Reading the interface of a minibinder against a Serratia YcgJ family protein

The starting design is a helical minibinder of 63 residues that lays its first helix across the target, a YcgJ family protein from Serratia. All structures here are computed, and each effect on binding comes from a calculation rather than an experiment.

Target sequence: MSTRQWISRAGWRRGCLFFCVALGVTGAAAAANETALFFPDETPHVVCDATAGFCADAQGISFGLTALYLGAPAQDALLSRLAQAPMGALKRFTLSNGALCDSRLSACFTDASAQQRDVTLTRRLFGE

Starting binder sequence: MKEITKEQFEFLKDAFRYHLKEMLKNGITEEDIDEFAKRHAKIGWSEEFLKQFLRLVIKEEKQ

In silico complex, binder last:
């Protein structure tokens, strides 16, 4: 039979390491949670939060951006969470660093009290 | 059979805005409708409901 399947055989040696990494998510997740926010270079004005399980742009949470940058499982989980959400659930959201963003106000705040504007996050998400 | 409300229609358009932008670029076929509905069906919105949603999007776009 064909010997041109070396690519699939190369994955055999990585199987044990990948299993340990997958299980390690349950053991080391605390450190990763503090740095889960990222801003895709290819798509300006988008924030992704792997811990909170969504990506958003200036219009709010997006299923498409979530699937694109966090993967199909994250989109599935988000769909299930938001199936019972009120209409405003996409436009007002809390990030895992504690920041609260509201697309209707075009602003992010340092925490849920909305007492202090987060200027950097606001500029990155809304361009202002 | 299922009645999509205006509120549900606007919510789904907003939530799926990125998918719709990409799908509308090349026209939406019946196969695209079937695939979208199968991929995104959940408790609370069935495949048939999502097909109805997409058909309304297409109708709105042509108006």
């Amino acid at each position: 039979m064909s010997t041109r399947q070396w690519i699939s055989r190369a994955g055999w040696r990585r199987g044990c390491l990948f299993f340990c990494v997958a299980l390690g998510v349950t053991g080391a997740a605390a450190a990763a949670n503090e740095t889960a926010l990222f801003f895709p270079d290819e798509t300006p004005h988008v924030v992704c939060d792997a811990t909170a399980g969504f990506c958003a742009d200036a219009q709010g949470i997006s299923f498409g951006l979530t699937a694109l940058y966090l993967g199909a499982p994250a989109q599935d989980a988000l769909l299930s969470r938001l199936a019972q959400a009120p209409m405003g659930a996409l436009k007002r959201f809390t990030l895992s660093n504690g920041a609260l963003c509201d697309s209707r106000l075009s602003a992010c705040f340092t925490d849920a009290s909305a007492q202090q504007r987060d200027v950097t996050l606001t500029r990155r998400l809304f361009g202002e | 059979m299922k009645e999509i409300t205006k509120e549900q229609f606007e919510f789904l358009k907003d939530a799926f805005r990125y998918h719709l932008k990409e799908m509308l670029k090349n026209g939406i076929t019946e196969e695209d409708i079937d695939e979208f509905a199968k991929r995104h069906a959940k408790i609370g919105w069935s495949e048939e409901f999502l097909k109805q949603f997409l058909r309304l999007v297409i109708k709105e776009e042509k108006q």

Along the binder's first helix, F11, A15 and F16 meet a nonpolar surface formed by the target's F63, L79 and L90. Binder R17 reaches the target loop around D57, while K42 and W45, in a binder loop, rest against the target helix running through D76 and L79 toward A83. Each mutant is made from, and compared with, the best design so far, called the working design.

What follows from E to S at position 7, F to L at 11, Y to Q at 18 and I to F at 43? Binder E7 contacts target M87, F11 meets L90, Y18 lies on G64 and L65, and I43 grazes A83.

Prediction: The modelled interaction gets weaker, and the mutant has no reliable placement. Losing two aromatic rings may remove useful packing, but no single mutation can be blamed. The starting design stays.

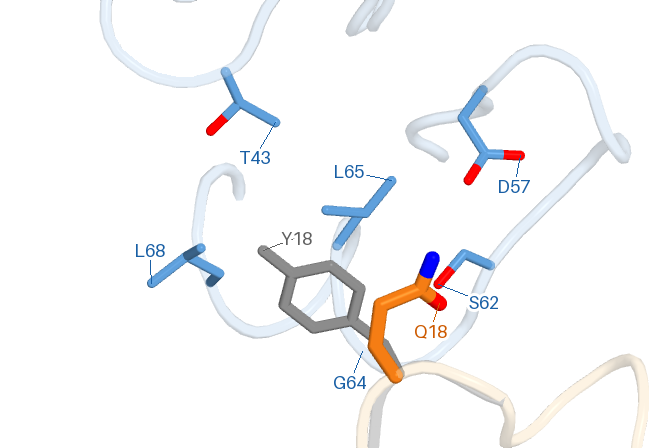
Y to Q at position 18, laid onto the earlier pose near target S62, G64 and L65, with the old side chain gray, the new one orange and target residues blue. Dashes in these pictures mark polar contacts in a single prediction; the discussion ignores those that don't recur across predictions.

What about E to Q at position 7 with D to L at 14? Binder E7 touches target M87, while D14 rests on L90 and forms a salt bridge with K91.

Prediction: Predicted affinity increases, and this becomes the working design. Q7 makes no consistent contact, but L14 nestles against target M87, L90 and K91. Binder F11 also gains target P86, and Y18 gains S62. Nonpolar packing probably repays the lost salt bridge, although the two mutations are not separated.

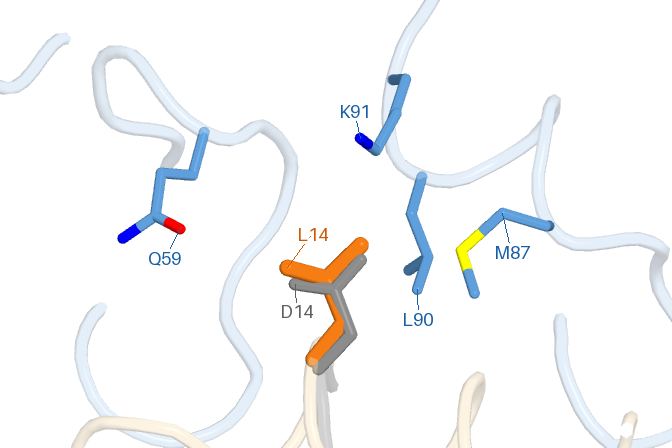
D to L at position 14, with target M87, L90 and K91.

How does Y to W at position 18 fare? Binder Y18 now hydrogen-bonds to target D57 and lies against D57, S62 and L65.

Prediction: Computed binding goes down, so Y18 stays. The tryptophan keeps the hydrogen bond and the L65 contact and reaches target T43, but it leaves S62 and the binder shifts. The larger ring may fit only at the expense of the overall seating.

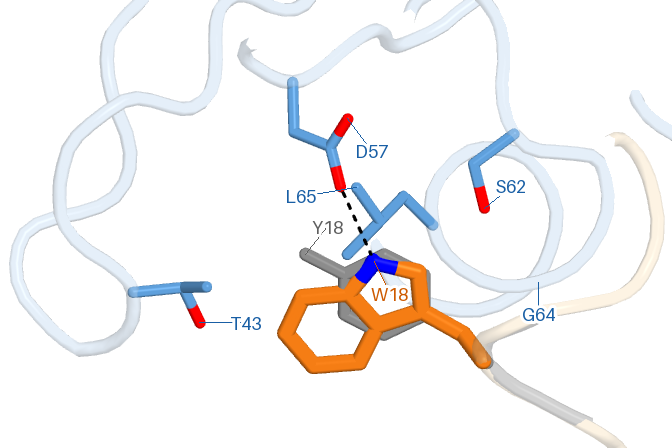
Y to W at position 18, with the old binder laid onto the new pose beside target T43, D57 and L65.

What happens with L to Q at position 14 and H to Y at 40? Binder L14 covers target M87, L90 and K91, and H40, on the second helix, touches L79.

Prediction: The pair is strongly disfavored by the calculation and is dropped. Q14 hydrogen-bonds to the backbone of target Q59 but leaves M87. Binder Y40 and R39 both hydrogen-bond to target Q75, while F16 loses L79 and R17 loses S62. The new polar contacts apparently cannot make up for the lost packing.

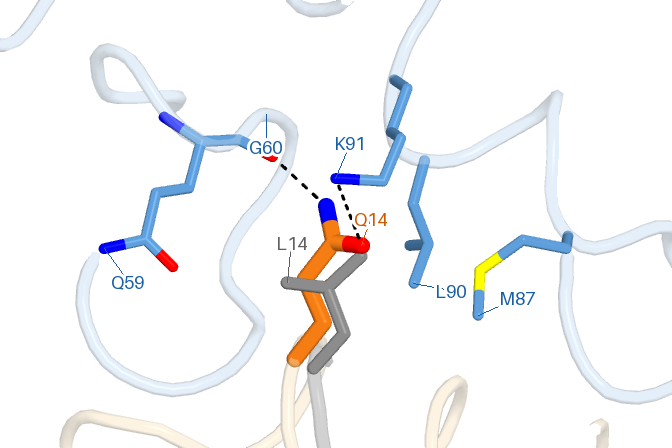
L to Q at position 14, with target Q59, M87, L90 and K91.

What is the effect of T to S at position 5, L to H at 14, H to Y at 40 and W to F at 45? Binder T5 has no regular partner, L14 sits on target M87, L90 and K91, and H40 meets L79. W45 contacts F63, L79 and A83 and hydrogen-bonds to the A83 backbone.

Prediction: Predicted affinity decreases sharply, no dependable complex emerges, and the mutant is set aside. Phenylalanine lacks tryptophan's hydrogen-bond donor, and histidine is more polar than leucine, so either could contribute.

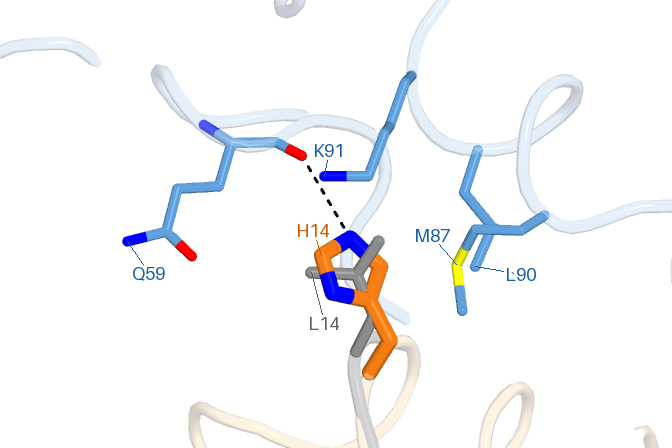
L to H at position 14, with target M87, L90 and K91.

Suppose the mutations are A to L at position 15, Y to M at 18, R to A at 39 and G to Y at 44? Binder A15 touches target F63 and L90 and shares a backbone hydrogen bond with F63. Y18 meets D57, S62 and L65, while R39 and G44 only brush A72 and A83, respectively.

Prediction: The set is computed to be highly unfavorable, with the binder's position uncertain, and is discarded. Leucine may crowd the close backbone approach at position 15, though the other mutations cloud that reading.

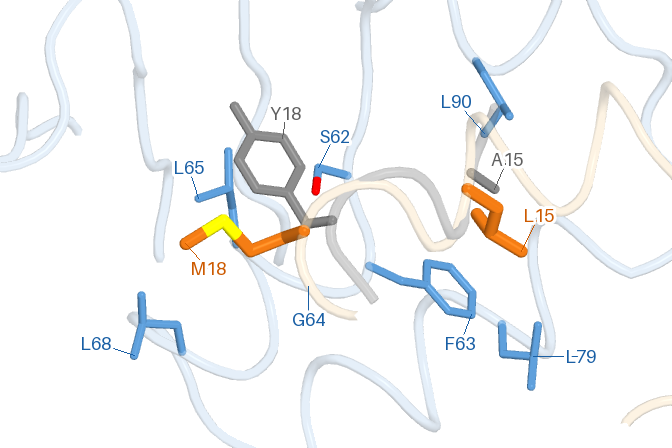
A to L at position 15 and Y to M at 18, with target F63, L65 and L90.

What comes of H to Y at position 40 with K to H at 42? Both binder residues touch target L79, and K42 also makes a salt bridge with D76.

Prediction: Computed binding is essentially unchanged, and the working design stands. Binder Y40 and R39 gain hydrogen bonds to target Q75, while H42 gives up D76 and F16 loses L79. Gains and losses may cancel. Since Y40 is tolerated here, suspicion for the earlier Q14 and Y40 result falls more on the glutamine.

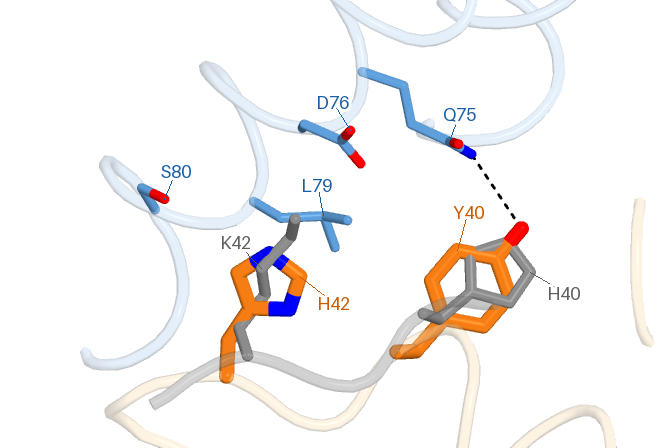
K to H at position 42 and H to Y at 40, with target Q75, D76 and L79.

How about L to N at position 14 with G to A at 44? Binder L14 spans target M87, L90 and K91, whereas G44 hardly reaches A83.

Prediction: The modelled interaction gets weaker, and neither mutation is kept. N14 retains only M87, A44 remains marginal, and binder Y18 loses target S62. A short polar amide probably covers this patch less well than leucine.

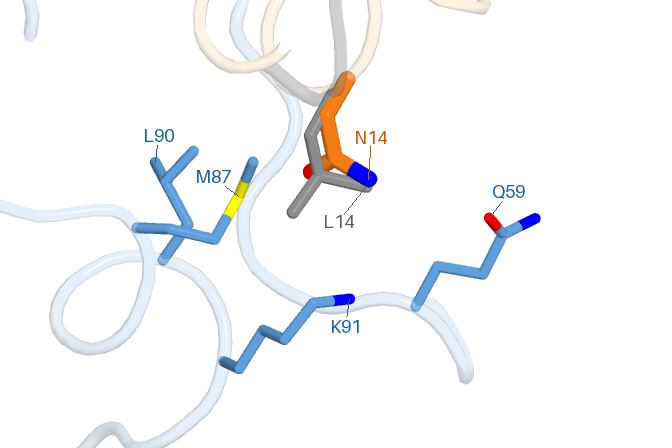
L to N at position 14, with target M87, L90 and K91.

What results from A to G at position 15, D to S at 32, I to P at 43 and L to N at 56? Of these binder residues only A15 consistently meets the target, through its backbone hydrogen bond to F63 and its contacts with F63 and L90.

Prediction: The mutant is favored by the calculation, and all four mutations enter the working design. G15 keeps the hydrogen bond without the side-chain packing, binder W45 gains target L82, and the other three positions stay out of contact. Removing the methyl group may let the helix settle more closely, but the credit belongs to the set.

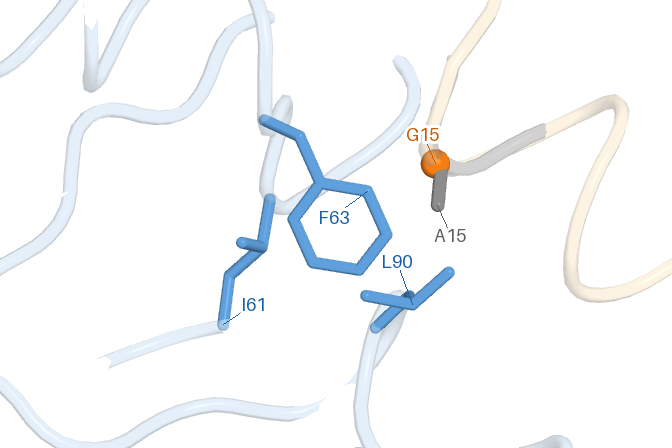
A to G at position 15, with target I61, F63 and L90.

Where do R to S at position 17 and R to K at 39 lead? Binder R17 forms a salt bridge with target D57, lies along Q59 and S62, and hydrogen-bonds to the backbones of G60 and I61. R39 now pairs with D76.

Prediction: Computed binding goes down steeply, with no trustworthy pose, so both arginines remain. Serine has neither the reach nor the charge to reproduce the R17 network, which is the likelier cause.

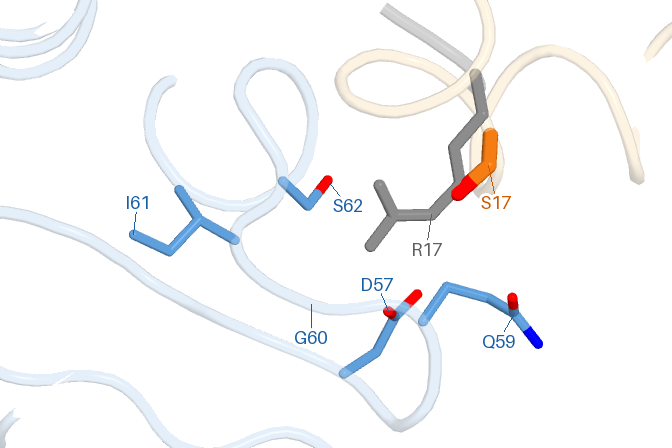
R to S at position 17, with target D57, Q59, G60, I61 and S62.

What if R to K at position 39 comes with L to K at 14? Binder R39 has its salt bridge to target D76, and L14 rests on L90 and K91.

Prediction: This pair is computed to be unfavorable and is not adopted. K14 keeps both contacts but brings a positive charge close to target K91, and K39 loses D76. Repulsion and the missing salt bridge could each play a part.

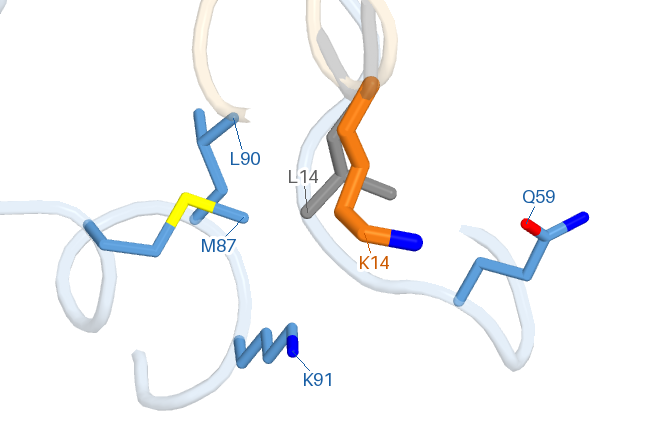
L to K at position 14, with target L90 and K91.

How does the binder respond to L to M at position 14 and R to P at 17? Its L14 lies on target L90 and K91, and R17 engages D57 and the stretch from Q59 to S62.

Prediction: Predicted affinity decreases greatly, the docking becomes uncertain, and the working design holds. Proline removes arginine's polar contacts and tends to disrupt a helix, making it a likelier culprit than methionine.

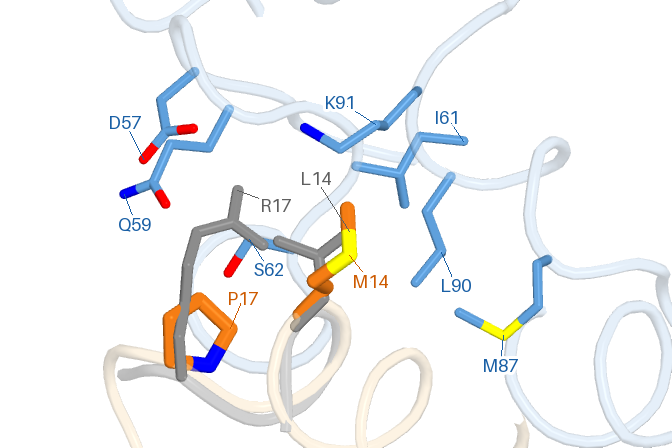
R to P at position 17 and L to M at 14, laid onto the earlier pose near target D57, S62, L90 and K91.

What do Q to R at position 7, F to A at 11, F to E at 16 and Y to N at 18 do together? Binder Q7 skims target M87, and F11 contacts F63, P86, M87 and L90. F16 meets F63 and L79, while Y18 touches D57, S62 and L65.

Prediction: The modelled interaction gets much weaker, no convincing arrangement is found, and the mutant is dropped. Removing three aromatic rings and putting a charge beside nonpolar residues plausibly undoes much of the packing.

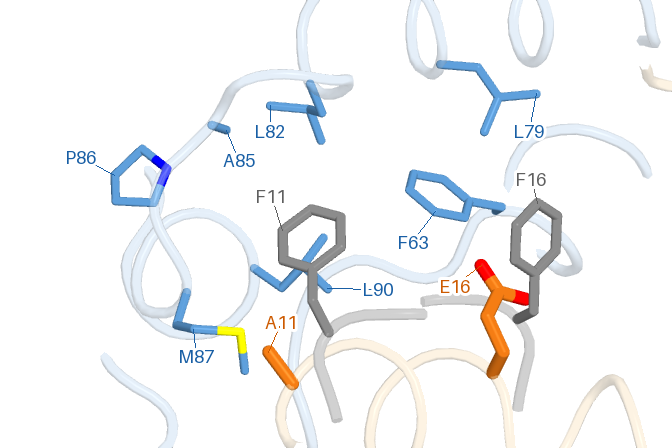
F to A at position 11 and F to E at 16, laid onto the earlier pose near target F63, L79, M87 and L90.

What is expected of F to Y at position 11, L to F at 14, G to F at 15 and F to M at 16? Binder F11, G15 and F16 all meet target F63. F11 also touches P86, M87 and L90, F16 touches L79, and L14 lies on L90 and K91.

Prediction: The calculation strongly disfavors the set, and it is not kept. F15 reaches target F63, L78, L79, L82 and L90, and F14 adds Q59 and M87. However, Y11 leaves F63, M16 leaves L79, binder R17 loses Q59 and S62, and Y18 loses S62. The added bulk may push the helix off its earlier seat despite the new contacts.

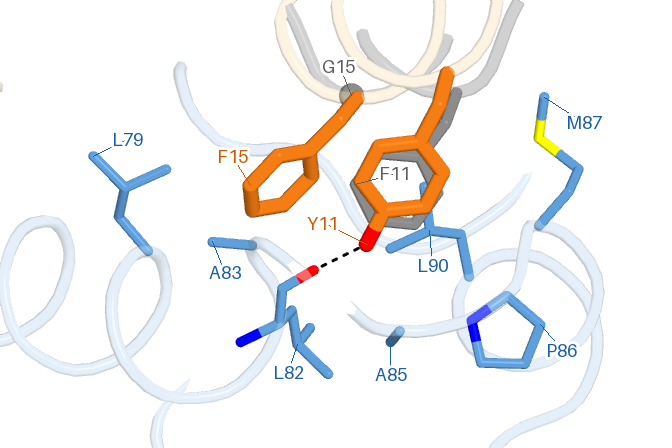
F to Y at position 11 and G to F at 15, with target L79, L82, M87 and L90.

What does F to Y at position 11 do alone? The binder's phenylalanine sits among target F63, P86, M87 and L90.

Prediction: Computed binding goes down, so F11 stays. Tyrosine hydrogen-bonds to the backbone of target L82 but loses F63, and binder W45 loses L82. Accommodating the hydroxyl seems to cost more packing than its hydrogen bond is worth.

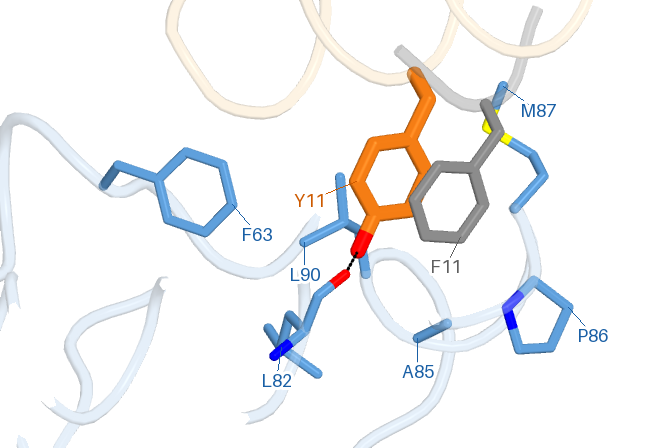
F to Y at position 11, with target F63, L82, P86 and L90.

How do L to N at position 14 and G to S at 44 turn out? Binder L14 contacts target L90 and K91, and G44 lightly touches A83 and Q84.

Prediction: Predicted affinity decreases, and the working design is unchanged. S44 settles against A83, but N14 keeps only L90, and binder W45 loses target F63. Asparagine again appears to cover less than leucine, although both N14 mutants also replace G44.

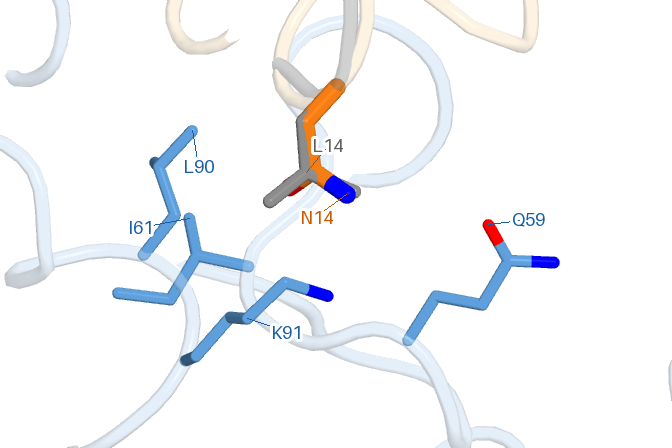
L to N at position 14, with the old binder laid onto the new pose beside target L90 and K91.

What is the result of H to L at position 19? Binder H19 lies against target F63 and hydrogen-bonds to Q75.

Prediction: The modelled interaction gets stronger, and L19 joins the working design. The leucine has no persistent target contact, and binder W45 loses F63 and L82, so the contacts do not explain the gain. Leucine's preference for helices might help, but that is conjecture.

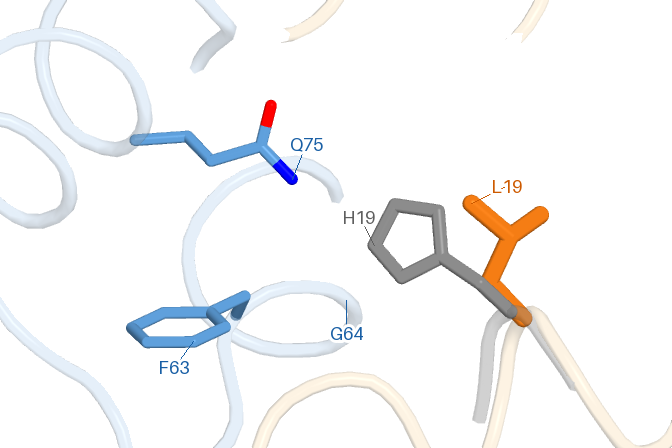
H to L at position 19, with target F63, G64 and Q75.

What happens with R to Y at position 17? Binder R17 pairs with target D57, lies along Q59 and S62, and hydrogen-bonds to the G60 and I61 backbones.

Prediction: The mutation is computed to be very unfavorable and leaves no credible pose, so R17 stays. This lone change supports the inference that the loop needs arginine's charge and hydrogen-bond donors, which a similarly bulky ring cannot supply.

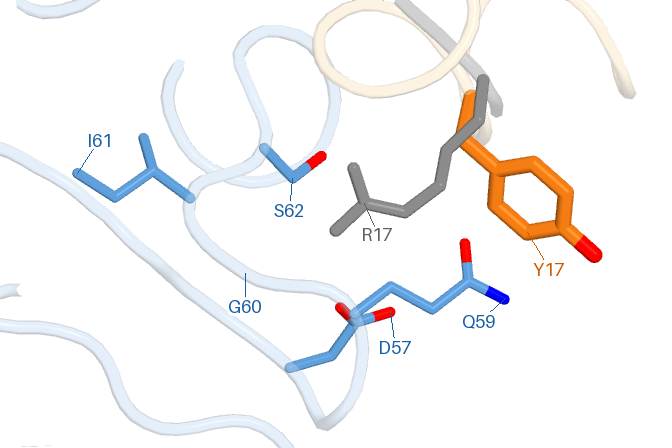
R to Y at position 17, with target D57, Q59, G60, I61 and S62.

The best design overall is the L19 mutant, which also carries Q7, L14, G15, S32, P43 and N56. Its modelled interface is confident, and its predicted binding is far stronger than that of the starting design.

Final binder sequence: MKEITKQQFEFLKLGFRYLLKEMLKNGITEESIDEFAKRHAKPGWSEEFLKQFLRNVIKEEKQ

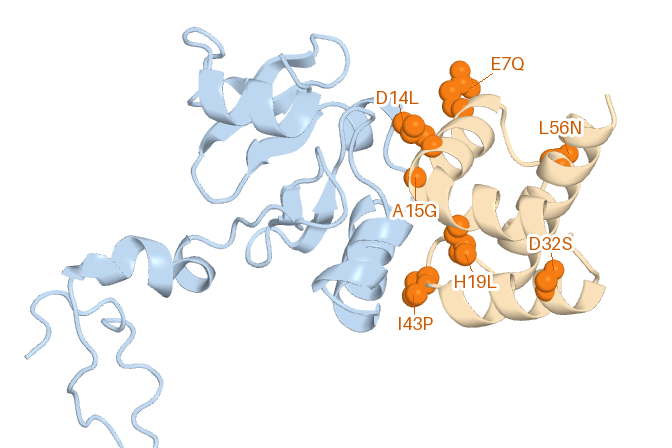
The whole final complex, with the target pale blue, the binder pale orange and side chains that differ from the start as orange spheres.

The predictions favor a binder whose first helix combines nonpolar packing with a polar anchor. The anchor is arginine at binder position 17, gripping target D57 and the backbones of G60 and I61. Phenylalanine at 11 suits the surface formed by target F63, L82, A85, P86 and L90, and leucine at 14 covers M87, L90 and K91. Position 15 appears to need a very small residue at its backbone hydrogen bond to F63, with glycine in the best design.

Around these, binder F16 meets target F63 and L79, and Y18 meets L65. Binder H40 and W45 add packing on L79, and K42 pairs with D76, though none of these three is varied alone. Leucine is favored over histidine at 19 even without a target contact.

The calculations argue against replacing R17, adding a hydroxyl at 11 or enlarging the ring at 18. With less certainty, because those mutations come in groups, they also disfavor polar or charged side chains at 14 and bulk at 15. On this target, a new hydrogen bond is not predicted to help when it comes at the cost of nonpolar packing.